# Mutations in a nanobody designed against human BTBD19

Target, human BTB/POZ domain-containing protein 19 (BTBD19): MEPLGLVVHGKAEPFSAALRSLVNNPRYSDVCFVVGQERQEVFAHRCLLACRCNFFQRLLGTEPGPGVPSPVVLSTVPTEAFLAVLEFLYTNSVKLYRHSVLEVLTAAVEYGLEELRELCLQFVVKVLDVDLVCEALQVAVTFGLGQLQERCVAFIEAHSQEALRTRGFLELSAAALLPLLRSDKLCVDEAELVRAARSWARVGAAVLERPVAEVAAPVVKELRLALLAPAELSALEEQNRQEPLIPVEQIVEAWKCHALRRGDEARGAPCRRRRGTLPREHHRFLDLSFK

Starting nanobody (VHH), the binder: EVQLVESGGGLVQAGGSLRLFCAASGFTVSDNYMAWLRQAPGKRREWVALIYTGSSTDYADSVKDRFTISRDNAKNTVSLQMNSLKPEDTAIYFCAKRGYMSLWGGYDHWGQGTQVTVSS

Modelled complex:
């Protein structure tokens, strides 16, 4: 039992510093990337990339034959995010910043870097605020990051009016918007939510070059029009004539709720109040049980 | 057409202050994420500061607590107040706009830059 071998460790900081000095350093480099829209040259070391990352192992293991060395083009990743990935691969550490963490997270997912992905997720949650939350939600939906999605939805539920006014909200996909519109916990009145949905659909219509009504179609059923007062429904009808957003049938169902003075239980969630719903006289007819 | 024009650069002694301006045309500054970047001689461009549409801000560690990014929506401008300047801050400073769906595409428009020189 006595002469057992011992593993001894040098200091981690000098080791990491030495490797960090090689990030984007042409010294000893054997691959060059052309990165991002700026097409910035980034020098790297194949052995470090391939041993730390299966994506790069596969990408670099198919190098061209002799006499035809060419840069590897990575046009979609921003240079700052790519350099952060390299620093992590070289040193097993990287400083994360709020302005770029979603880009680093995206790269970590696409390159299969599970540890970096988890570290980015922890950081995103820590720095989440009104200006970041909708973009974080979009990333979470795009890559199926359920825990991040739940945190973003909860944040937006607590800061609904501010979040709905952000540029990030207007750029959400329909798939990212649906969880928000289904939430009973939104702290915003339905009249304001209808206006936010119209603004969202207008931006999508301009970007996708499609009619507002087509962009809105996947989400408009989640708007709870029965919560609107008759004057608000009348104004919505006029707006809908000028710029169609909501199918006429849905507006008719809301008028029927007013005319028949019935709650929403037979029709499910479309008549149920949200946390931010402002009171109206006709709400006394609606079922107040939240299911 | 989108244009960004920087101004306000110059020569200043260490410890001094300078204010940079970026005039934007062809888009609304308050609807976009706006940034300042800089490029020192022989170095790559590096990010300095960012202002979000909700007006929160982020700074590089090297300039935090010394630089302040702000915007003037009425004039459609972004500015960078630079205090306690150091020789290491010598660089060409660029104003940039984040691209559409900006977190994926990086900066899509740049100004021509303004030179800042800090002497000891």
């Amino acid at each position: 039992m006595e002469p057992l071998g011992l593993v001894v460790h040098g200091k981690a900081e000098p080791f990491s510093a030495a490797l960090r000095s090689l990030v984007n350093n042409p010294r000893y480099s054997d691959v060059c990337f052309v990165v991002g829209q700026e097409r910035q040259e980034v020098f790297a070391h194949r052995c470090l990339l391939a041993c730390r990352c299966n994506f790069f192992q596969r990408l670099l293991g198919t190098e061209p034959g002799p006499g035809v060395p060419s840069p590897v083009v990575l046009s979609t990743v921003p240079t700052e995010a790519f350099l952060a990935v390299l620093e992590f691969l070289y040193t097993n550490s990287v400083k994360l910043y709020r302005h770029s963490v979603l880009e680093v997270l995206t790269a970590a997912v696409e390159y299969g870097l599970e540890e970096l992905r988890e570290l980015c997720l922890q950081f995103v949650v820590k720095v989440l605020d009104v200006d970041l939350v909708c973009e974080a939600l979009q990333v979470a939906v795009t890559f199926g990051l359920g825990q991040l999605q739940e945190r973003c939805v909860a944040f937006i539920e607590a800061h609904s009016q501010e979040a709905l006014r952000t540029r990030g909200f207007l750029e959400l996909s329909a798939a990212a918007l649906l969880p928000l519109l289904r939430s009973d916990k939104l702290c915003v009145d339905e009249a304001e939510l209808v206006r936010a949905a119209r603004s969202w659909a207008r931006v999508g219509a301009a970007v996708l070059e499609r009619p507002v009504a087509e962009v809105a179609a996947p989400v408009v059923k989640e708007l709870r029009l029965a919560l609107l007062a008759p004057a608000e429904l009348s104004a919505l009808e006029e707006q809908n004539r000028q710029e169609p957003l909501i199918p006429v049938e849905q507006i008719v169902e809301a008028w029927k709720c007013h005319a028949l003075r019935r709650g929403d239980e037979a029709r499910g969630a479309p008549c149920r109040r949200r946390r931010g719903t402002l009171p109206r006289e006709h709400h006394r007819f609606l079922d107040l049980s939240f299911k | 057409e989108v244009q960004l024009v920087e101004s306000g650069g110059g020569l200043v002694q260490a410890g001094g202050s300078l204010r940079l301006f970026c005039a934007a045309s062809g888009f609304t500054v308050s609807d976009n994420y706006m940034a300042w970047l800089r490029q020192a001689p022989g170095k790559r461009r590096e990010w300095v500061a960012l202002i979000y549409t909700g007006s929160s801000t982020d700074y590089a560690d090297s300039v935090k607590d010394r630089f302040t990014i702000s915007r003037d929506n009425a004039k459609n401008t972004v500015s960078l107040q630079m205090n306690s300047l150091k020789p290491e801050d010598t660089a060409i400073y660029f104003c940039a706009k984040r691209g559409y769906m900006s977190l994926w595409g990086g900066y899509d428009h740049w100004g021509q830059g303004t030179q800042v020189t800090v002497s000891s």

Residues are numbered sequentially along each chain, not by an antibody scheme. None of these binders has been made or assayed; all structures and effects on binding are computed.

The site is largely polar and charged. In the starting model, the binder's CDR2 lies against target R98, H99, D131 and R167, while Y33 of CDR1 hydrogen-bonds to target E135 and the D131 backbone. CDR3 reaches target E103, T106, R167 and E171. The framework also contributes, with binder W47 resting on target H99 and binder D61 forming a salt bridge with target K95. Each candidate is made from, and compared with, the template, meaning the best design up to that point.

(1) The candidate combines T to Q at position 53, in CDR2, with G to Q at position 105, in CDR3. Binder T53 rests against target R167, and G105 has no stable contact. Predicted binding is essentially unchanged, and the template stays. Q53 hydrogen-bonds to the backbone of target R165 and R167 and lies against T166 and R167, while binder Q105 only grazes target Q37 and T76. Binder Y100 and S102 also gain hydrogen bonds, but S56 loses its backbone bond to target D131. The added bonds may do little more than replace bonds to water.

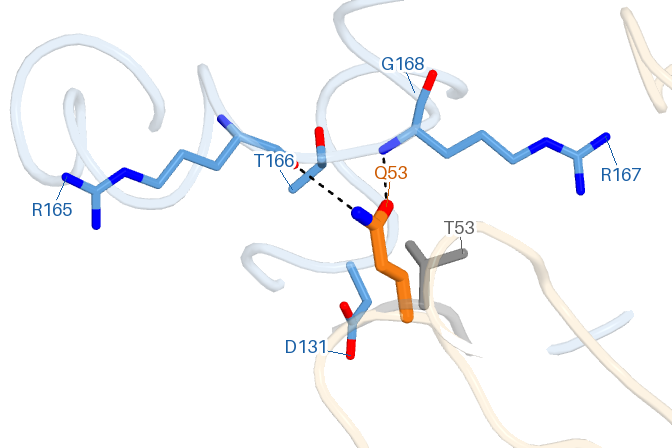
T to Q at position 53, with the old side chain gray, the new one orange, and target residues including R165, T166 and R167 blue. Here and below, any dashes link polar atoms that lie close in one sampled model; only those that persist from model to model count as bonds in the text.

(2) The mutations are T to A at position 53 and Y to R at position 100, in CDR3. Both original residues touch target R167, and Y100 also lies against target E171. The predicted effect is about neutral, and neither mutation is kept. A53 makes only marginal contact with R167, and R100 sits against target V207. Binder T57 loses its backbone bond to target R98, while framework R45 gains a salt bridge with target E38, so losses and gains may roughly cancel.

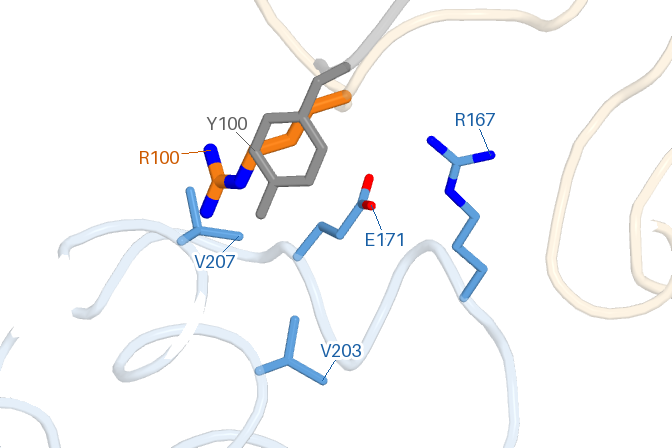
Y to R at position 100, shown with target R167, E171, V203 and V207.

(3) T to S at position 53 is paired with L to R at position 103, in CDR3. T53 leans on target R167, and L103 just brushes target E103 and E135. The pair is predicted to boost binding, and this candidate becomes the template. S53 hydrogen-bonds to the R167 backbone, whereas binder R103 finds no lasting partner. The new bond may help, as may a positive charge where leucine sat near two glutamates, but the contributions cannot be separated.

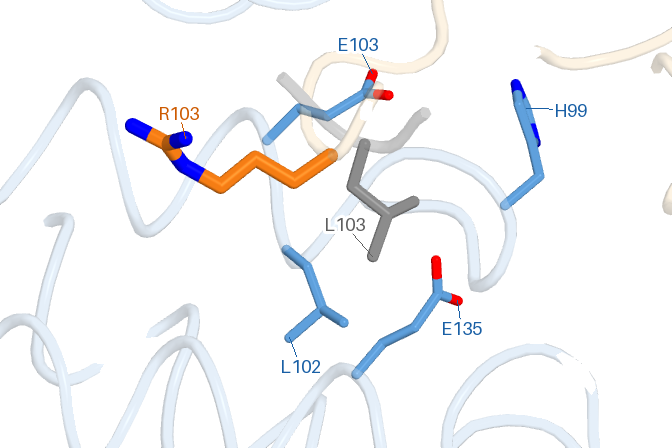
L to R at position 103, shown with target H99, L102, E103 and E135.

(4) S to M at position 53 replaces the serine that bonds to the backbone of target R167. The predicted effect is strongly negative, and serine is retained. The binder can no longer be placed reliably on the target, so its new contacts are unknown. Glutamine and alanine are tolerated here in earlier paired mutations, which argues against length or loss of the hydroxyl as the sole cause. A side chain that is both long and nonpolar may suit this polar spot poorly.

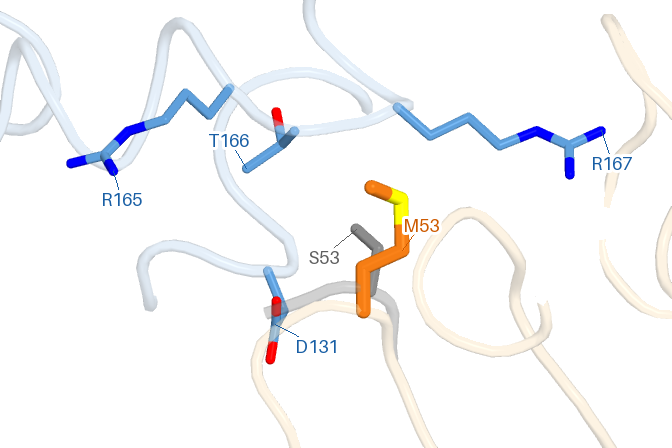
S to M at position 53, shown with target D131, R165, T166 and R167.

(5) The mutation is D to S at position 58, in CDR2, where the aspartate lies against target R98 and forms a salt bridge with it. This is predicted to diminish binding greatly, and the template is unchanged. No dependable model of the complex emerges. Serine is shorter and uncharged, so the likely cause is loss of the charge pair with the target arginine.

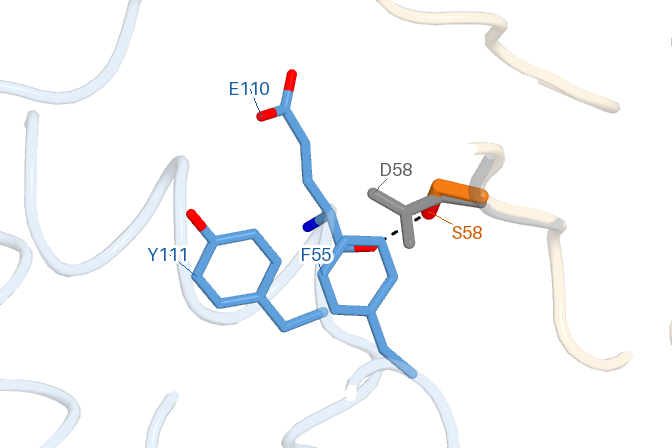
D to S at position 58, with the old binder overlaid on the new pose and target F55, E110 and Y111 drawn.

(6) S to T at position 56 alters a CDR2 residue that hydrogen-bonds to target R98 and D131 and also bonds to D131 through its backbone. A large negative effect on binding is predicted, so S56 stays. The binder's placement becomes uncertain. Threonine keeps the hydroxyl but adds a methyl group, which may crowd this closely bonded turn or point the hydroxyl away from its partners.

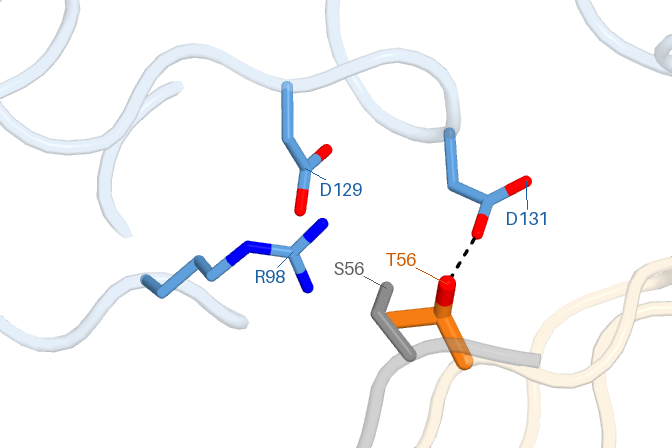
S to T at position 56, shown with target R98, D129 and D131.

(7) This candidate carries Y to F at position 52 and S to T at position 53, both in CDR2. Y52 lies against target R98 and D131, and S53 bonds to the backbone of target R167. Together they are predicted to diminish binding sharply, and both are dropped. The model settles on no trustworthy arrangement. Because threonine occupies position 53 in the starting complex, the missing tyrosine hydroxyl is a plausible cause, although neither mutation is tested alone.

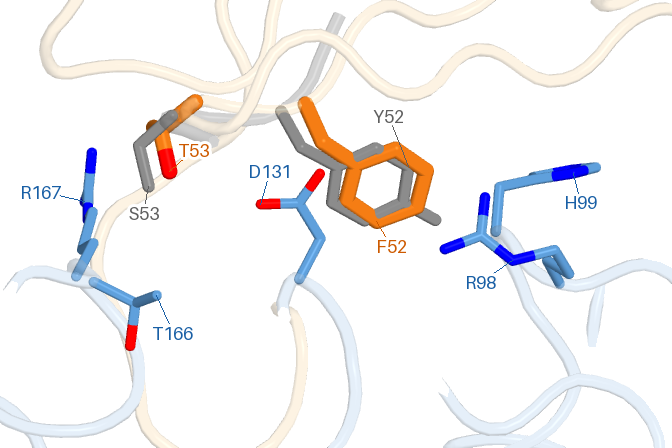
Y to F at position 52 and S to T at position 53, shown with target R98, H99, D131, T166 and R167.

(8) G to T at position 106 adds a side chain at a CDR3 position with no stable target contact. The predicted effect is positive, and the mutation enters the template. Binder T106 now rests on target Q37. Nearby, binder R103 bonds to the backbone of target T76 and lies against target P78 and E103. Binder Y33 gives up its bond to the target D131 backbone, and binder W104 leaves target T106. Threonine probably helps both through its own contact and by restricting a flexible loop so that the arginine can engage.

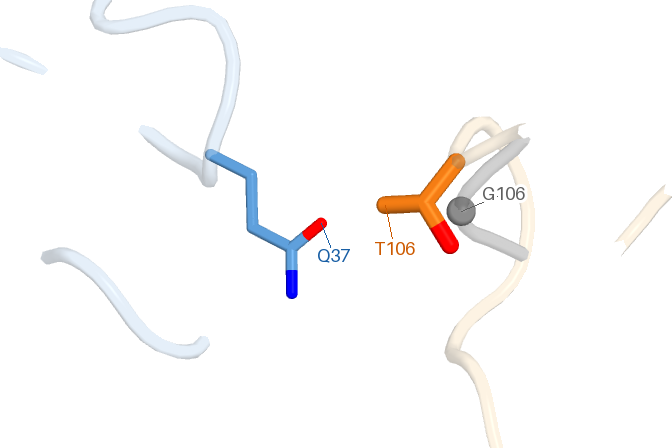
G to T at position 106, shown with target Q37.

(9) S to Y at position 56 comes with M to L at position 101, in CDR3. S56 bonds to target R98 and D131, while M101 touches target E171 and V207 and bonds to E171 through its backbone. The combination is predicted to diminish binding severely and is not kept. It yields no reliable binding geometry. Since even threonine is poorly tolerated at position 56, a bulky ring there could account for the result, leaving the effect of leucine unknown.

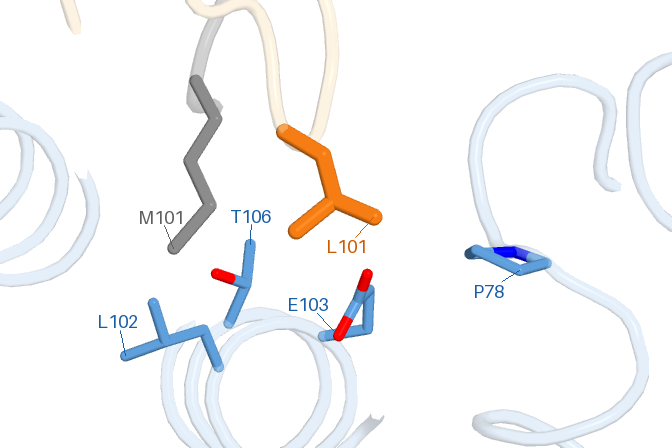
M to L at position 101, with the old binder overlaid on the new pose and target P78, L102, E103 and T106 drawn.

(10) R to D at position 98 reverses a charge in CDR3. Binder R98, paired with target E103 in the starting model, forms a salt bridge with target E135 in the template. Its backbone bonds to target R167, whose positive charge lies close to its own. The predicted effect is large and negative, and arginine remains. The complex cannot be modelled with confidence. Aspartate would probably repel E135, at a cost greater than any attraction to R167.

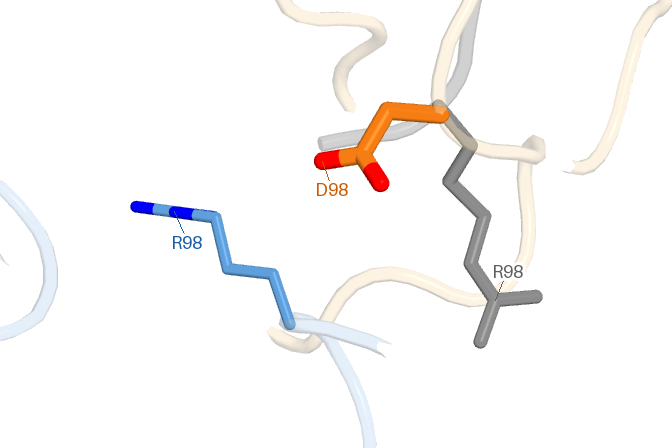
R to D at binder position 98, with the old binder overlaid on the new pose and the target's own R98 drawn.

(11) The mutations are Y to N at position 52 and T to F at position 106. Binder Y52 contacts target R98 and D131, and binder T106 contacts target Q37. They are predicted to diminish binding markedly, leaving the template as it is. With the binder's position unresolved, contacts cannot explain the result. Asparagine lacks the broad face of tyrosine, and phenylalanine may be too bulky beside Q37; either or both could be responsible.

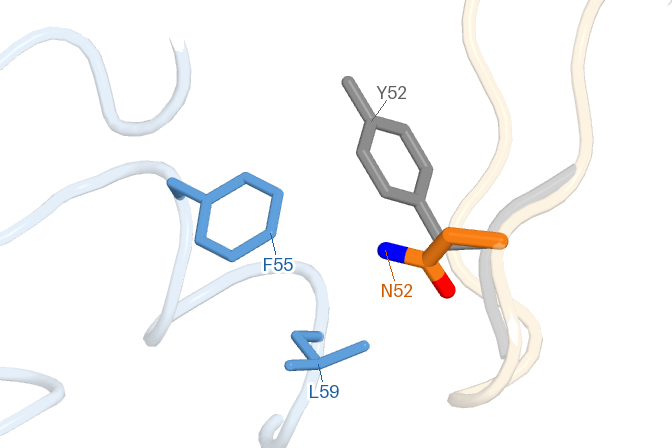
Y to N at position 52, with the old binder overlaid on the new pose and target F55 and L59 drawn.

(12) S to G at position 55, in CDR2, is combined with M to F at position 101. S55 only skims target D131, and M101 lies against target E171 and V207, with a backbone bond to E171. The predicted effect is strongly positive, and the candidate becomes the template. G55 makes a backbone hydrogen bond to D131, and F101 keeps the methionine's contacts while adding target V203. Binder W104 also settles against target P78, and binder R98 is no longer close to the like charge of target R167. Glycine may let the turn fit more closely around D131, and the ring may cover the two helical valines better, but neither mutation can be credited alone.

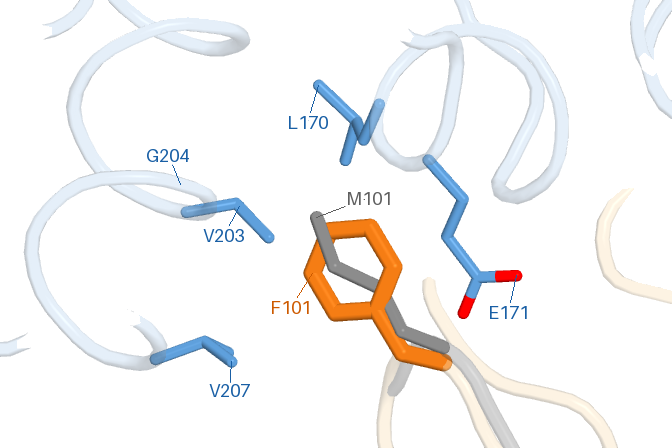
M to F at position 101, shown with target L170, E171, V203, G204 and V207.

(13) This candidate has S to E at position 53 and Y to I at position 100. S53 bonds to the backbone of target R167, and Y100 spans target R167, E171 and V203. The pair is predicted to diminish binding greatly and is set aside. E53 keeps the backbone bond but brings a negative charge close to target D131, while I100 touches target R167 and G168 without reaching E171 or V203. The binder shifts, and its N32 and Y33 lose their hydrogen bonds to target R167 and E135, respectively. Charge repulsion and loss of the ring may both contribute.

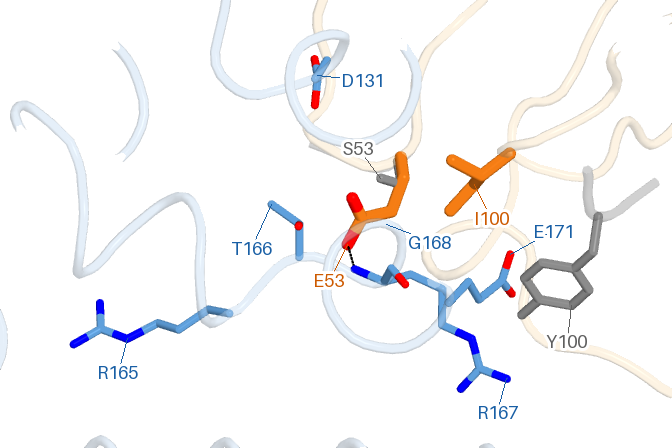
Y to I at position 100 and S to E at position 53, with the old binder overlaid on the new pose and target residues including D131, R167, G168 and E171 drawn.

(14) R to S at position 103 is paired with G to R at position 105. Binder R103 bonds to the backbone of target T76, rests on target P78 and forms a salt bridge with target E103; binder G105 has no stable partner. The predicted effect is strongly negative, and the template stands. S103 makes no lasting contact, while R105 lies against target L102 and E103 and pairs with E135. In CDR2, S53 and G55 lose their bonds to target R167 and D131. The relocated arginine apparently fails to make up for the lost contacts and may disturb how CDR2 sits.

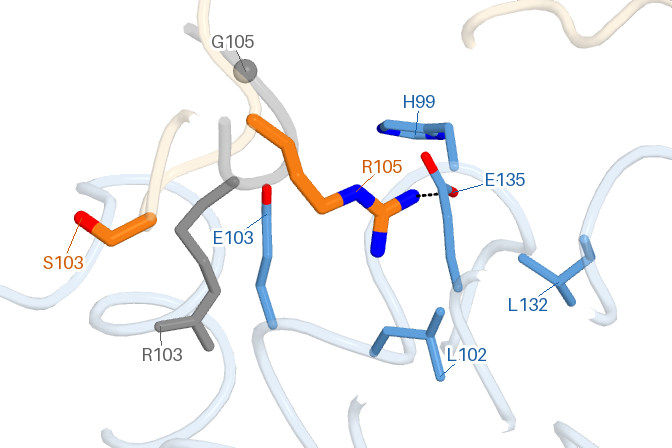
R to S at position 103 and G to R at position 105, shown with target H99, L102, E103, L132 and E135.

The best design overall is candidate 12, which is predicted to bind far better than the starting nanobody. It carries T to S at position 53, S to G at position 55, M to F at position 101, L to R at position 103 and G to T at position 106.

Final sequence: EVQLVESGGGLVQAGGSLRLFCAASGFTVSDNYMAWLRQAPGKRREWVALIYSGGSTDYADSVKDRFTISRDNAKNTVSLQMNSLKPEDTAIYFCAKRGYFSRWGTYDHWGQGTQVTVSS

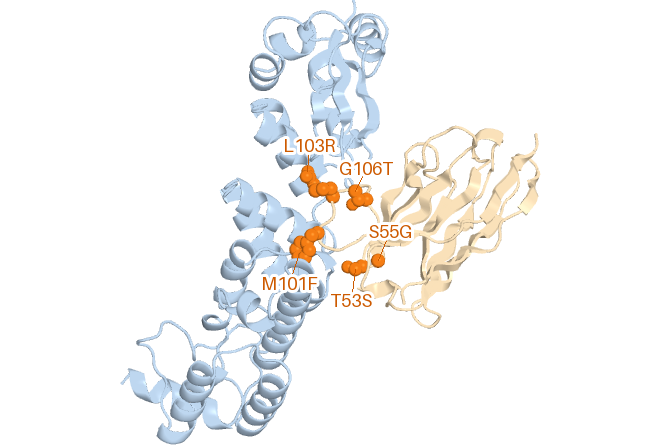
The whole final complex, with the target pale blue, the binder pale orange and the side chains that differ from the start as orange spheres.

Against this target, the predictions favor a compact, polar CDR2 fitted around target R98 and D131. It has tyrosine at binder position 52, glycines at 54 and 55 for backbone bonds to D131, serine at 56 to bridge both target residues, and aspartate at 58 for the salt bridge. Serine at 53 reaches the backbone of target R167. Binder N32, Y33, W47 and D61 support the modelled interface but are not varied.

In CDR3, the predictions favor arginines at positions 98 and 103, facing target E135 and E103, aromatic rings at 100 and 101 over the patch formed by target E171, V203 and V207, and threonine at 106 beside target Q37. Single mutations argue most directly against methionine at 53, added bulk at 56, loss of the charge at 58 and an acid at 98. Paired mutations suggest, less certainly, avoiding an acid at 53, replacement of Y52, and transfer of the arginine from position 103 to 105.